# Designing a minibinder against a Flavobacterium regulator of nucleoside diphosphate kinase

The target is the regulator of nucleoside diphosphate kinase from Flavobacterium.

Target sequence: MKYGGLVVEKKEYEIVKKITSKEAKAADRAQKIAIEKLLTELKSAKLLSSADMPSDAVRLNSTVTFVIADLFRKRFKIVSPEQSDIAQNKLSILSPMGLALFGYSQDDVVEWQFPSGPNTIRIIQVDQDN

Starting binder sequence: MSKKEVKKRFRLFFEIMLNLSLPKDRKKVLNVYKKMYSKLVEKVKTKKSKKSLEKVLEKLEEEFEEAVKKVFK

Here is the predicted structure of the unmutated complex.
């Protein structure tokens, strides 16, 4: 990890903890695994004000380009669940993939357990809203 | 790619599409996968070269992604 762990803006930390807590009760297996992994990683996250956040950290409303298994390139904006729209490349933060990416940074490699075996998600580029 | 490798990569692509979805949409993604997997099996029966198998796979991955996008509207 570029910054030694997750890097998360203080208000977004509280938002993510709240929405994952609400979702965990009804989560399916993939989502539950992703939530548990994220909550564990958040315990040692660097919490920063918005002004101090690095420009390459994955935040709410970041647009992320990533490569899965060195094969599949995807580009999505990470959004709140009510704004999810895969057809417009808006990925819910509560999707397993959204949960896996949150708080990581550009050039990081995320280890992910797919049903067919472990694989990697490489974060190529993080763009923030202007 | 062998026919076995084509099917394995298509399975992984399906797993990726599931991980982009929310629980409420996963049955729909699974149904698209079942349809596309049947199509994949049929198309690979007549292909003899690694390059033609790879092109079939890439086209079906595109079709799968487009079909999933329609389910989410």
């Amino acid at each position: 990890m570029k910054y030694g762990g997750l890097v998360v803006e203080k208000k977004e930390y509280e938002i993510v903890k709240k929405i994952t807590s609400k979702e965990a009760k009804a989560a399916d297996r993939a989502q539950k695994i992703a939530i548990e992994k994220l909550l564990t990683e958040l315990k040692s996250a660097k919490l920063l004000s918005s002004a101090d956040m690095p420009s390459d950290a994955v935040r709410l409303n970041s647009t992320v380009t990533f490569v899965i298994a060195d094969l599949f390139r995807k580009r999505f904006k990470i959004v709140s669940p009510e704004q999810s729209d895969i057809a417009q490349n808006k990925l819910s933060i509560l999707s397993p993939m959204g949960l896996a990416l949150f708080g990581y940074s550009q050039d990081d490699v995320v280890e992910w357990q797919f049903p067919s075996g472990p694989n990697t998600i490489r974060i190529i580029q993080v763009d923030q809203d202007n | 790619m062998s026919k076995k490798e084509v099917k394995k990569r298509f399975r992984l692509f399906f797993e990726i599409m599931l991980n982009l979805s929310l629980p409420k949409d996963r049955k729909k993604v699974l149904n698209v996968y079942k349809k596309m997997y049947s199509k994949l099996v049929e198309k690979v029966k007549t292909k003899k070269s690694k390059k033609s198998l790879e092109k079939v796979l890439e086209k079906l991955e595109e079709e799968f992604e487009e079909a999933v996008k329609k389910v989410f509207k």

All structures and binding outcomes here are computed, not measured.

## Trial 1

Binder Leu12, in helix 1, rests against target Phe72 and Phe114. What is the predicted binding consequence of Leu12→Ala?

Result: Decline, and a large one. Ala12 makes no lasting target contact, and binder Glu15 and Ile16 also lose target Phe114. Alanine is probably too small to fill the space beside these aromatic rings. The starting design remains the running best.

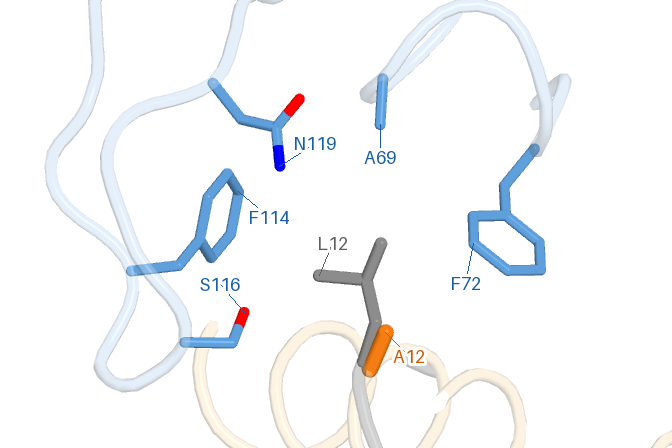
Leu12→Ala, with the old side chain gray, the new one orange and target residues, including Phe72 and Phe114, blue. In every panel, a dashed line is a polar contact in that particular model; the text counts only contacts that most of the models share.

## Trial 2

Binder Glu15 touches target Phe114 and Pro115 and hydrogen-bonds to Ser116. Binder Met36 has no stable contact, Glu61 grazes target Phe72, and the binder's own Phe72 meets target Ile86. What is the expected outcome of Glu15→Asp, Met36→Leu, Glu61→Ala and Phe72→Leu?

Result: Probably unchanged binding, so none is kept. Asp15 retains the hydrogen bonds and Leu72 still meets target Ile86. Similar chemistry may explain the tie, though opposing effects could also cancel.

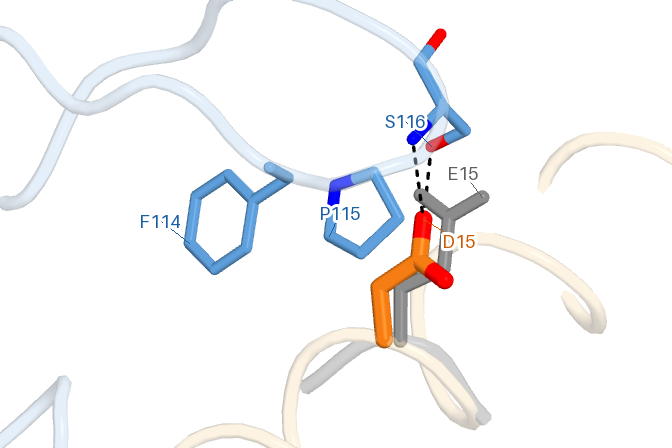
Glu15→Asp beside target Phe114, Pro115 and Ser116.

## Trial 3

Binder Val41, in helix 2, has no lasting target contact, while Glu61, in helix 3, brushes target Phe72. Is the variant with Val41→Leu and Glu61→Ala predicted to bind less well than the running best?

Result: Yes, weaker binding is predicted, and both are dropped. Neither new residue engages the target, and binder Arg9 shifts from target Phe72 to Leu71. These contacts do not clearly explain the loss.

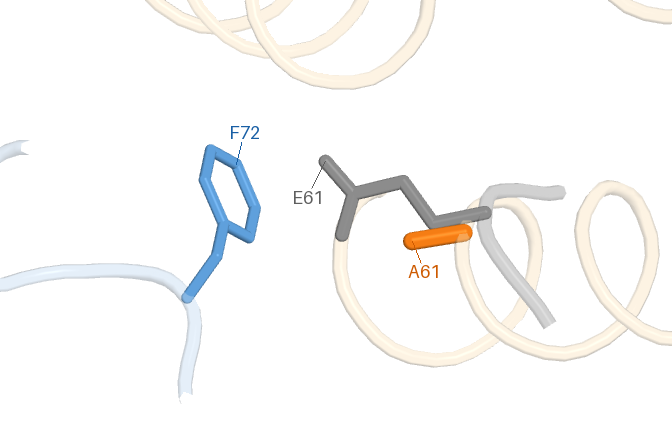
Glu61→Ala near target Phe72.

## Trial 4

Binder Phe13 lies against target Phe72, and binder Asn19 touches target Pro96 and shares a backbone hydrogen bond with Met97. Binder Val41 and Val71 lack stable target contacts. What is predicted for binding after Phe13→Ala, Asn19→Ala, Val41→Leu and Val71→Ala?

Result: Improvement. All four enter the running best. Ala13 still touches target Phe72, Ala19 keeps the backbone bond and now packs against Met97, and binder Arg9 gains target Leu71. Smaller side chains may help helix 1 settle, but no single swap can be credited.

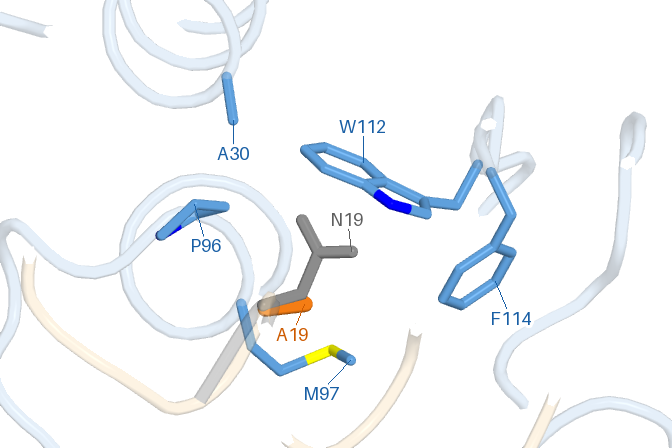
Asn19→Ala among target Pro96, Met97, Trp112 and Phe114.

## Trial 5

Binder Leu12 and Glu15 both touch target Phe114. The binder's loop residue Leu22 contacts target Ser92, Leu94 and Ser95, and its Pro23 meets target Asp28 and Gln31. What is the expected outcome of Leu12→Ile, Glu15→Asn, Leu22→Val and Pro23→Arg?

Result: Probably diminished binding, and the set is discarded. Arg23 forms a salt bridge with target Glu23, but binder positions 12, 15 and 16 lose Phe114, the hydrogen bonds to target Ser116 vanish, and Val22 hardly reaches the surface. These losses likely outweigh the new charge pair.

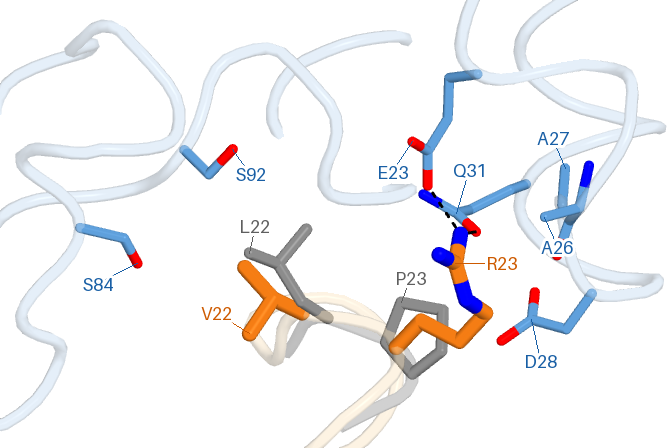
Pro23→Arg and Leu22→Val near target Glu23, Asp28, Gln31 and Ser92.

## Trial 6

Binder Phe72, at the end of helix 3, leans on target Ile86. Is the Phe72→Leu variant expected to bind less well than the running best?

Result: No; better binding is expected, and the swap is kept. Leu72 holds the Ile86 contact, and binder Lys73 now reaches target Ala87. Leucine may fit this hydrophobic spot more easily, a benefit perhaps masked by the different sequence in trial 2.

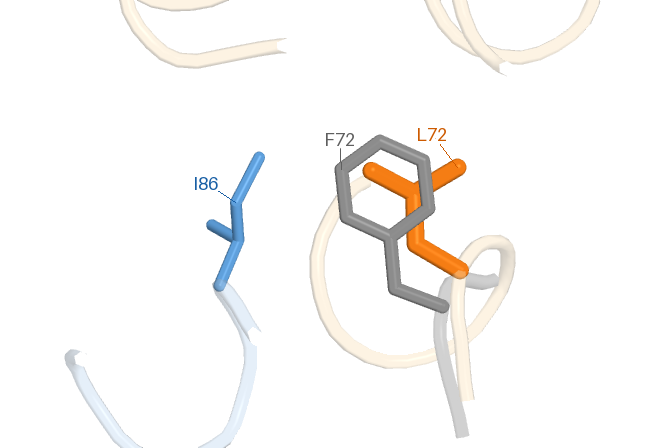
Phe72→Leu beside target Ile86.

## Trial 7

Binder Leu12 contacts target Phe72 and Phe114, and the binder's terminal Lys73 touches target Ala87. What is the predicted binding consequence of Leu12→Phe with Lys73→Arg?

Result: None, so the running best stands. Arg73 keeps Ala87. Phe12 adds target Ile68, Ala69 and Asn119, but binder Glu15 and Ile16 lose Phe114. The larger ring seems to gain contacts at its neighbors' expense.

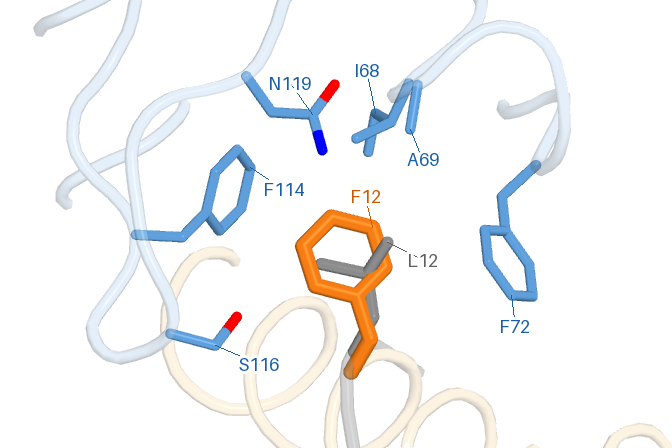
Leu12→Phe among target Ile68, Ala69, Phe72, Phe114 and Asn119.

## Trial 8

Binder Ile16 nestles against target Ile68, Phe72 and Phe114, and binder Leu20 against target Phe76, Leu91 and Met97. What is the expected outcome of Ile16→Phe with Leu20→Ala?

Result: Probably diminished binding, and neither is kept. Phe16 trades target Phe72 and Phe114 for Phe66, Lys74, Phe76 and Met97, while Ala20 makes only glancing contact. Binder Leu12 also loses Phe114. Added bulk at one position apparently fails to replace the packing removed a helical turn away.

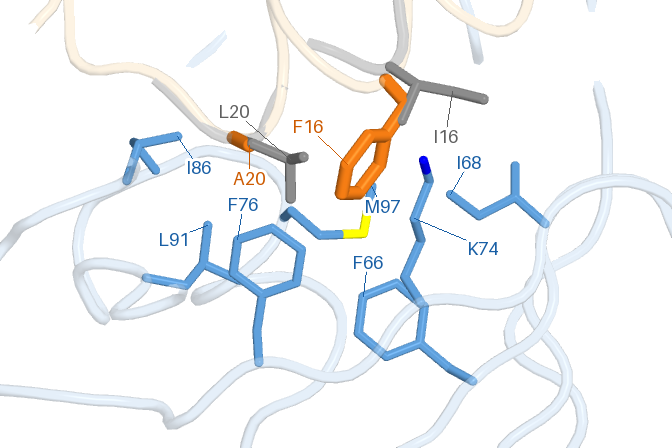
Ile16→Phe and Leu20→Ala among target Phe66, Ile68, Phe76, Leu91 and Met97.

## Trial 9

Binder Glu15 hydrogen-bonds to target Ser116, while binder Leu20, Leu22 and Glu61 have contacts including target Met97, Leu94 and Phe72, respectively. Is weaker binding predicted with Glu15→Leu, Leu20→Asn, Leu22→Thr and Glu61→Leu?

Result: Yes, far weaker binding is predicted, and all are rejected. The binder cannot be placed reliably, so its new contacts are unknown. Removing a hydrogen-bonding side chain while making two hydrophobic contacts polar plausibly undermines the interface.

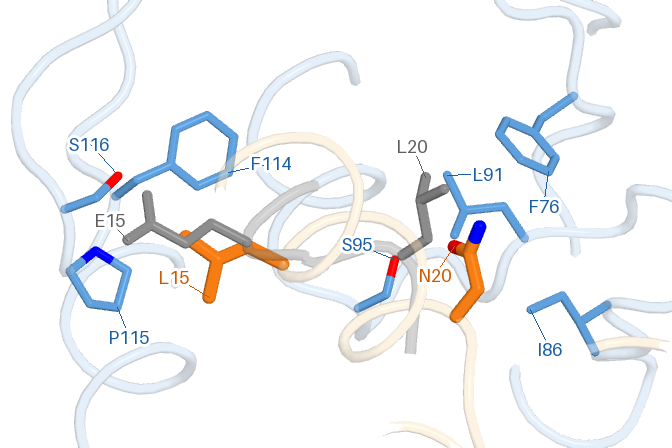
Leu20→Asn and Glu15→Leu with target Phe76, Leu91, Phe114 and Ser116.

## Trial 10

Binder Ala19 sits against target Met97, and binder Glu65 forms a salt bridge with target Lys74. What is the modelled binding consequence of Ala19→Tyr with Glu65→Leu?

Result: Decline. Neither is carried forward. Tyr19 keeps the backbone bond and reaches target Ala30, Pro96, Trp112, Phe114 and Pro115, but binder Ile16 loses Phe114 and Leu65 only skims Lys74. The missing salt bridge, crowding by tyrosine, or both could be responsible.

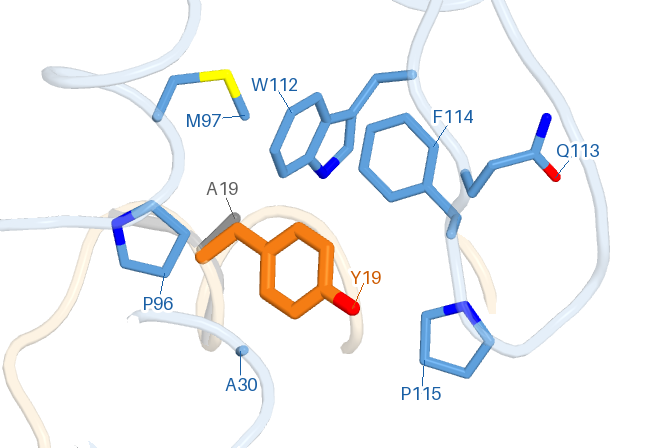
Ala19→Tyr among target Pro96, Met97, Trp112, Phe114 and Pro115.

## Trial 11

Binder Ala19 meets target Met97 through both packing and a backbone hydrogen bond. What is the expected outcome of Ala19→Leu?

Result: Probably unchanged binding, so alanine stays. Leu19 adds target Pro96 and Phe114, while binder Glu15 and Ile16 lose Phe114. As in trial 7, neighboring side chains appear to compete for this ring.

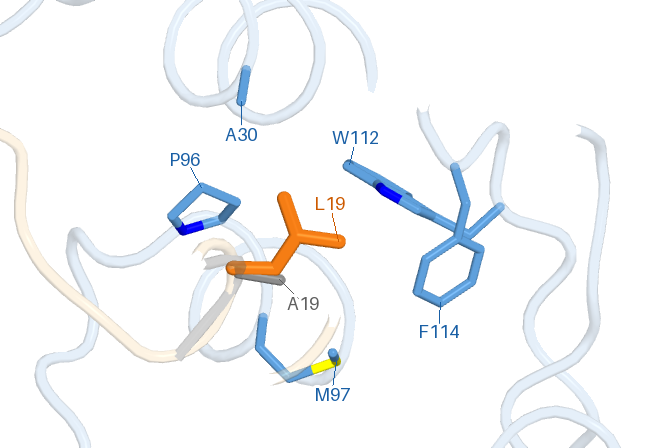
Ala19→Leu near target Pro96, Met97 and Phe114.

## Trial 12

Binder Arg9 touches target Leu71. Binder Arg26, in helix 2, forms a salt bridge with target Asp28 and contacts Pro96. Is weaker binding expected from Arg9→Phe with Arg26→Gln?

Result: No, comparable binding is expected, and neither is adopted. Phe9 keeps Leu71, Gln26 hydrogen-bonds to Asp28, and binder Glu61 gains a salt bridge with target Lys74. The new polar contacts may offset the lost charge pair.

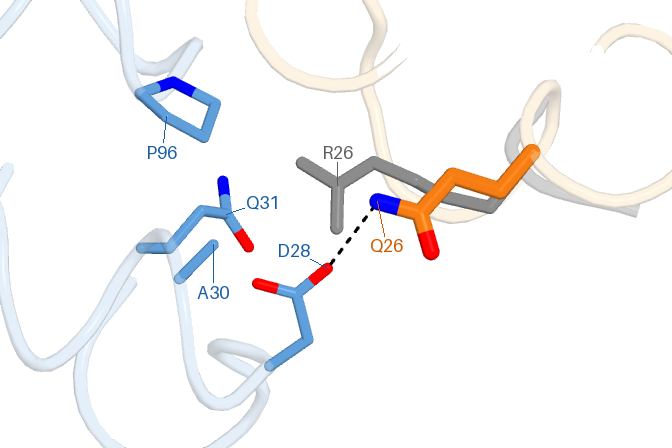
Arg26→Gln near target Asp28, Gln31 and Pro96.

## Trial 13

Binder Ala13 and Glu61 touch target Phe72, binder Glu15 bonds to target Ser116, and binder Ser21 skims target Ile86, Ser95 and Pro96. What is predicted for binding after Ala13→Tyr, Glu15→Met, Ser21→Gln and Glu61→Met?

Result: Decline. The running best holds. Tyr13 gains a hydrogen bond to target Lys74, and Gln21 and Met61 keep the earlier contacts. Met15 loses the Ser116 bonds, a plausible cause, though packing against target Met97, Ser95 and Ile86 also thins.

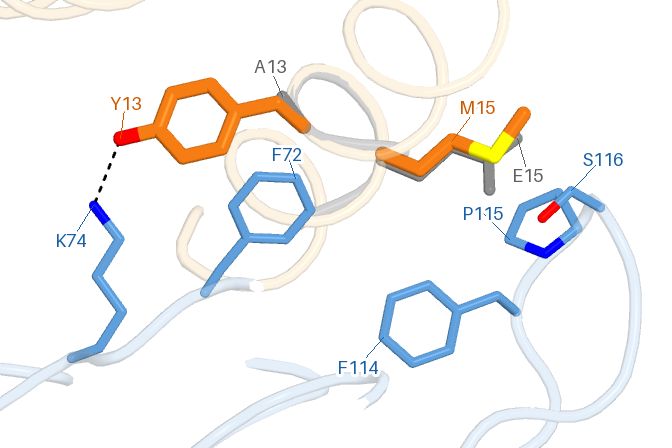
Glu15→Met and Ala13→Tyr with target Phe72, Lys74, Phe114 and Ser116.

## Trial 14

Binder Glu15 hydrogen-bonds to the backbone and side chain of target Ser116, while binder Lys24 has no lasting contact. What is the expected outcome of Glu15→Asp with Lys24→Glu?

Result: Probably unchanged binding, and the pair is set aside. Asp15 preserves those bonds and touches target Phe114 and Pro115, while Glu24 stays unengaged. The carboxylate seems to matter more than side-chain length at position 15.

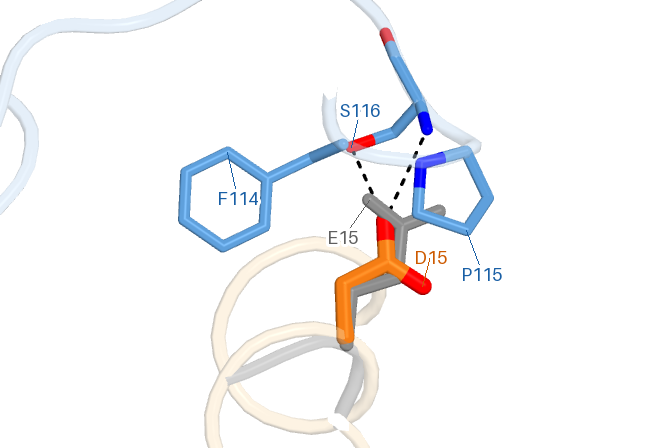
Glu15→Asp alongside target Phe114, Pro115 and Ser116.

## Trial 15

Binder Glu58, in helix 3, makes no consistent target contact. Is the Glu58→Met variant predicted to bind less well than the running best?

Result: No, comparable binding is predicted, so the running best is unchanged. Met58 finds no stable partner either, which probably explains the tie.

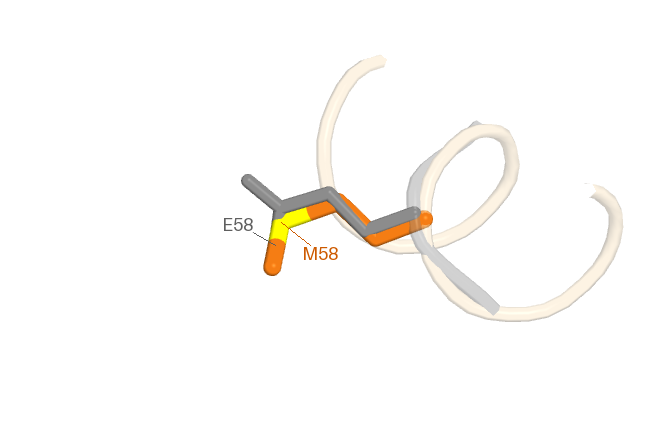
Glu58→Met, with no target residue near enough to show.

## Trial 16

Binder Arg9, in helix 1, rests on target Leu71, while binder Glu58 has no stable target partner. What is the predicted binding consequence of Arg9→Asn with Glu58→Met?

Result: Improvement. Both join the running best. Asn9 keeps Leu71, binder Met58 and Leu57 now reach target Phe72, and binder Glu61 forms a salt bridge with target Lys74, although binder Lys73 loses target Ala87. Since Glu58→Met alone was neutral, Asn9 appears to matter, perhaps by leaving helix 3 room to approach. Whether it needs Met58 is untested.

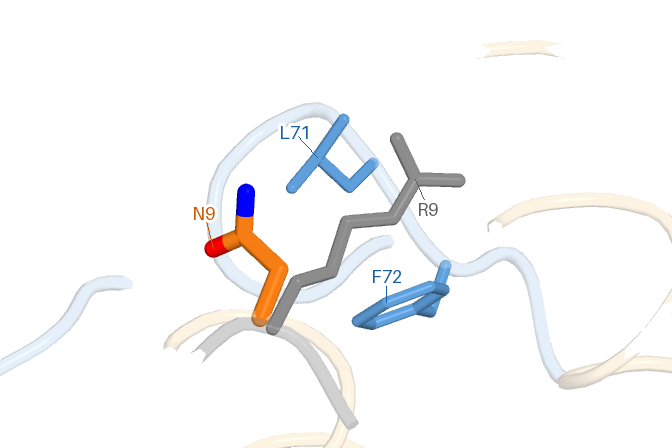
Arg9→Asn beside target Leu71 and Phe72.

## Trial 17

Binder Glu61 lies against target Phe72 and pairs with target Lys74. What is the expected outcome of Glu61→Lys?

Result: Probably diminished binding, so glutamate stays. Lys61 still touches target Phe72, but the salt bridge disappears, binder Leu57 and Met58 leave that ring, and binder Lys69 loses target Ile86. Repulsion from target Lys74 likely nudges helix 3 away.

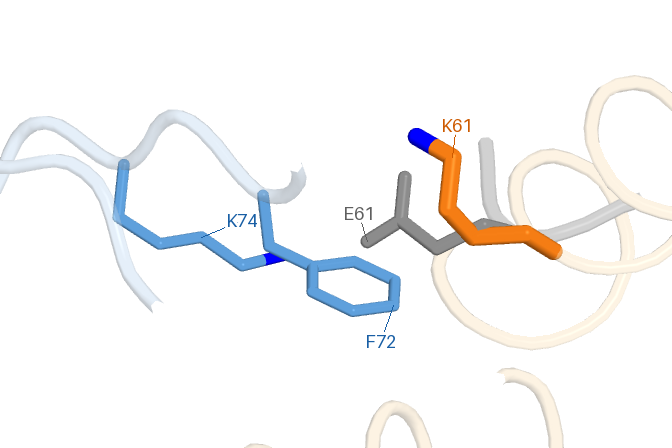
Glu61→Lys beside target Phe72 and Lys74.

## What this target wants from a binder

The overall best design comes from trial 16 and is predicted to bind far better than the start. It carries Arg9→Asn, Phe13→Ala, Asn19→Ala, Val41→Leu, Glu58→Met, Val71→Ala and Phe72→Leu.

Final binder sequence: MSKKEVKKNFRLAFEIMLALSLPKDRKKVLNVYKKMYSKLLEKVKTKKSKKSLEKVLMKLEEEFEEAVKKALK

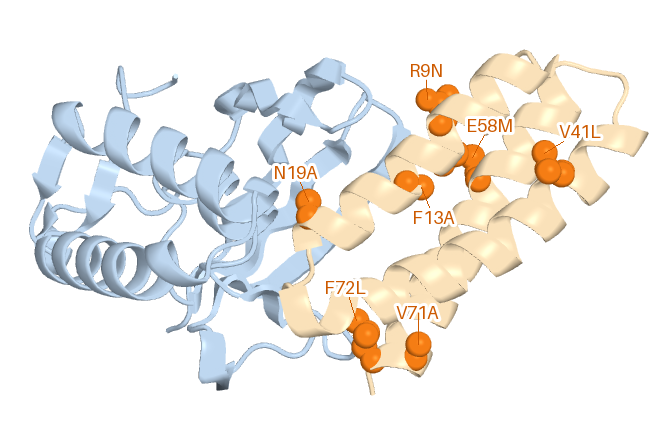
The final complex, with the target pale blue, the binder pale orange and side chains that differ from the start as orange spheres.

The predictions favor a hydrophobic face on helix 1 and the following loop: binder Leu12 and Ile16 against target Phe72 and Phe114, Leu20 against target Phe76, Leu91 and Met97, and Leu22 against target Leu94. They also favor glutamate or aspartate at binder position 15, bonded to target Ser116. Alanine suffices at binder positions 13 and 19, where the backbone of 19 bonds to target Met97.

On helix 3, they favor acidic residues at 61 and 65 facing target Lys74, leucine at 72 against target Ile86, and Met58 against target Phe72 when paired with binder Asn9.

They disfavor alanine at binder position 12 and lysine at 61. On the less direct evidence of combined swaps, they also disfavor losing the acid at 15 or making 20 and 22 smaller or polar. Extra bulk at 12 or 19 brings new contacts but no predicted gain in binding.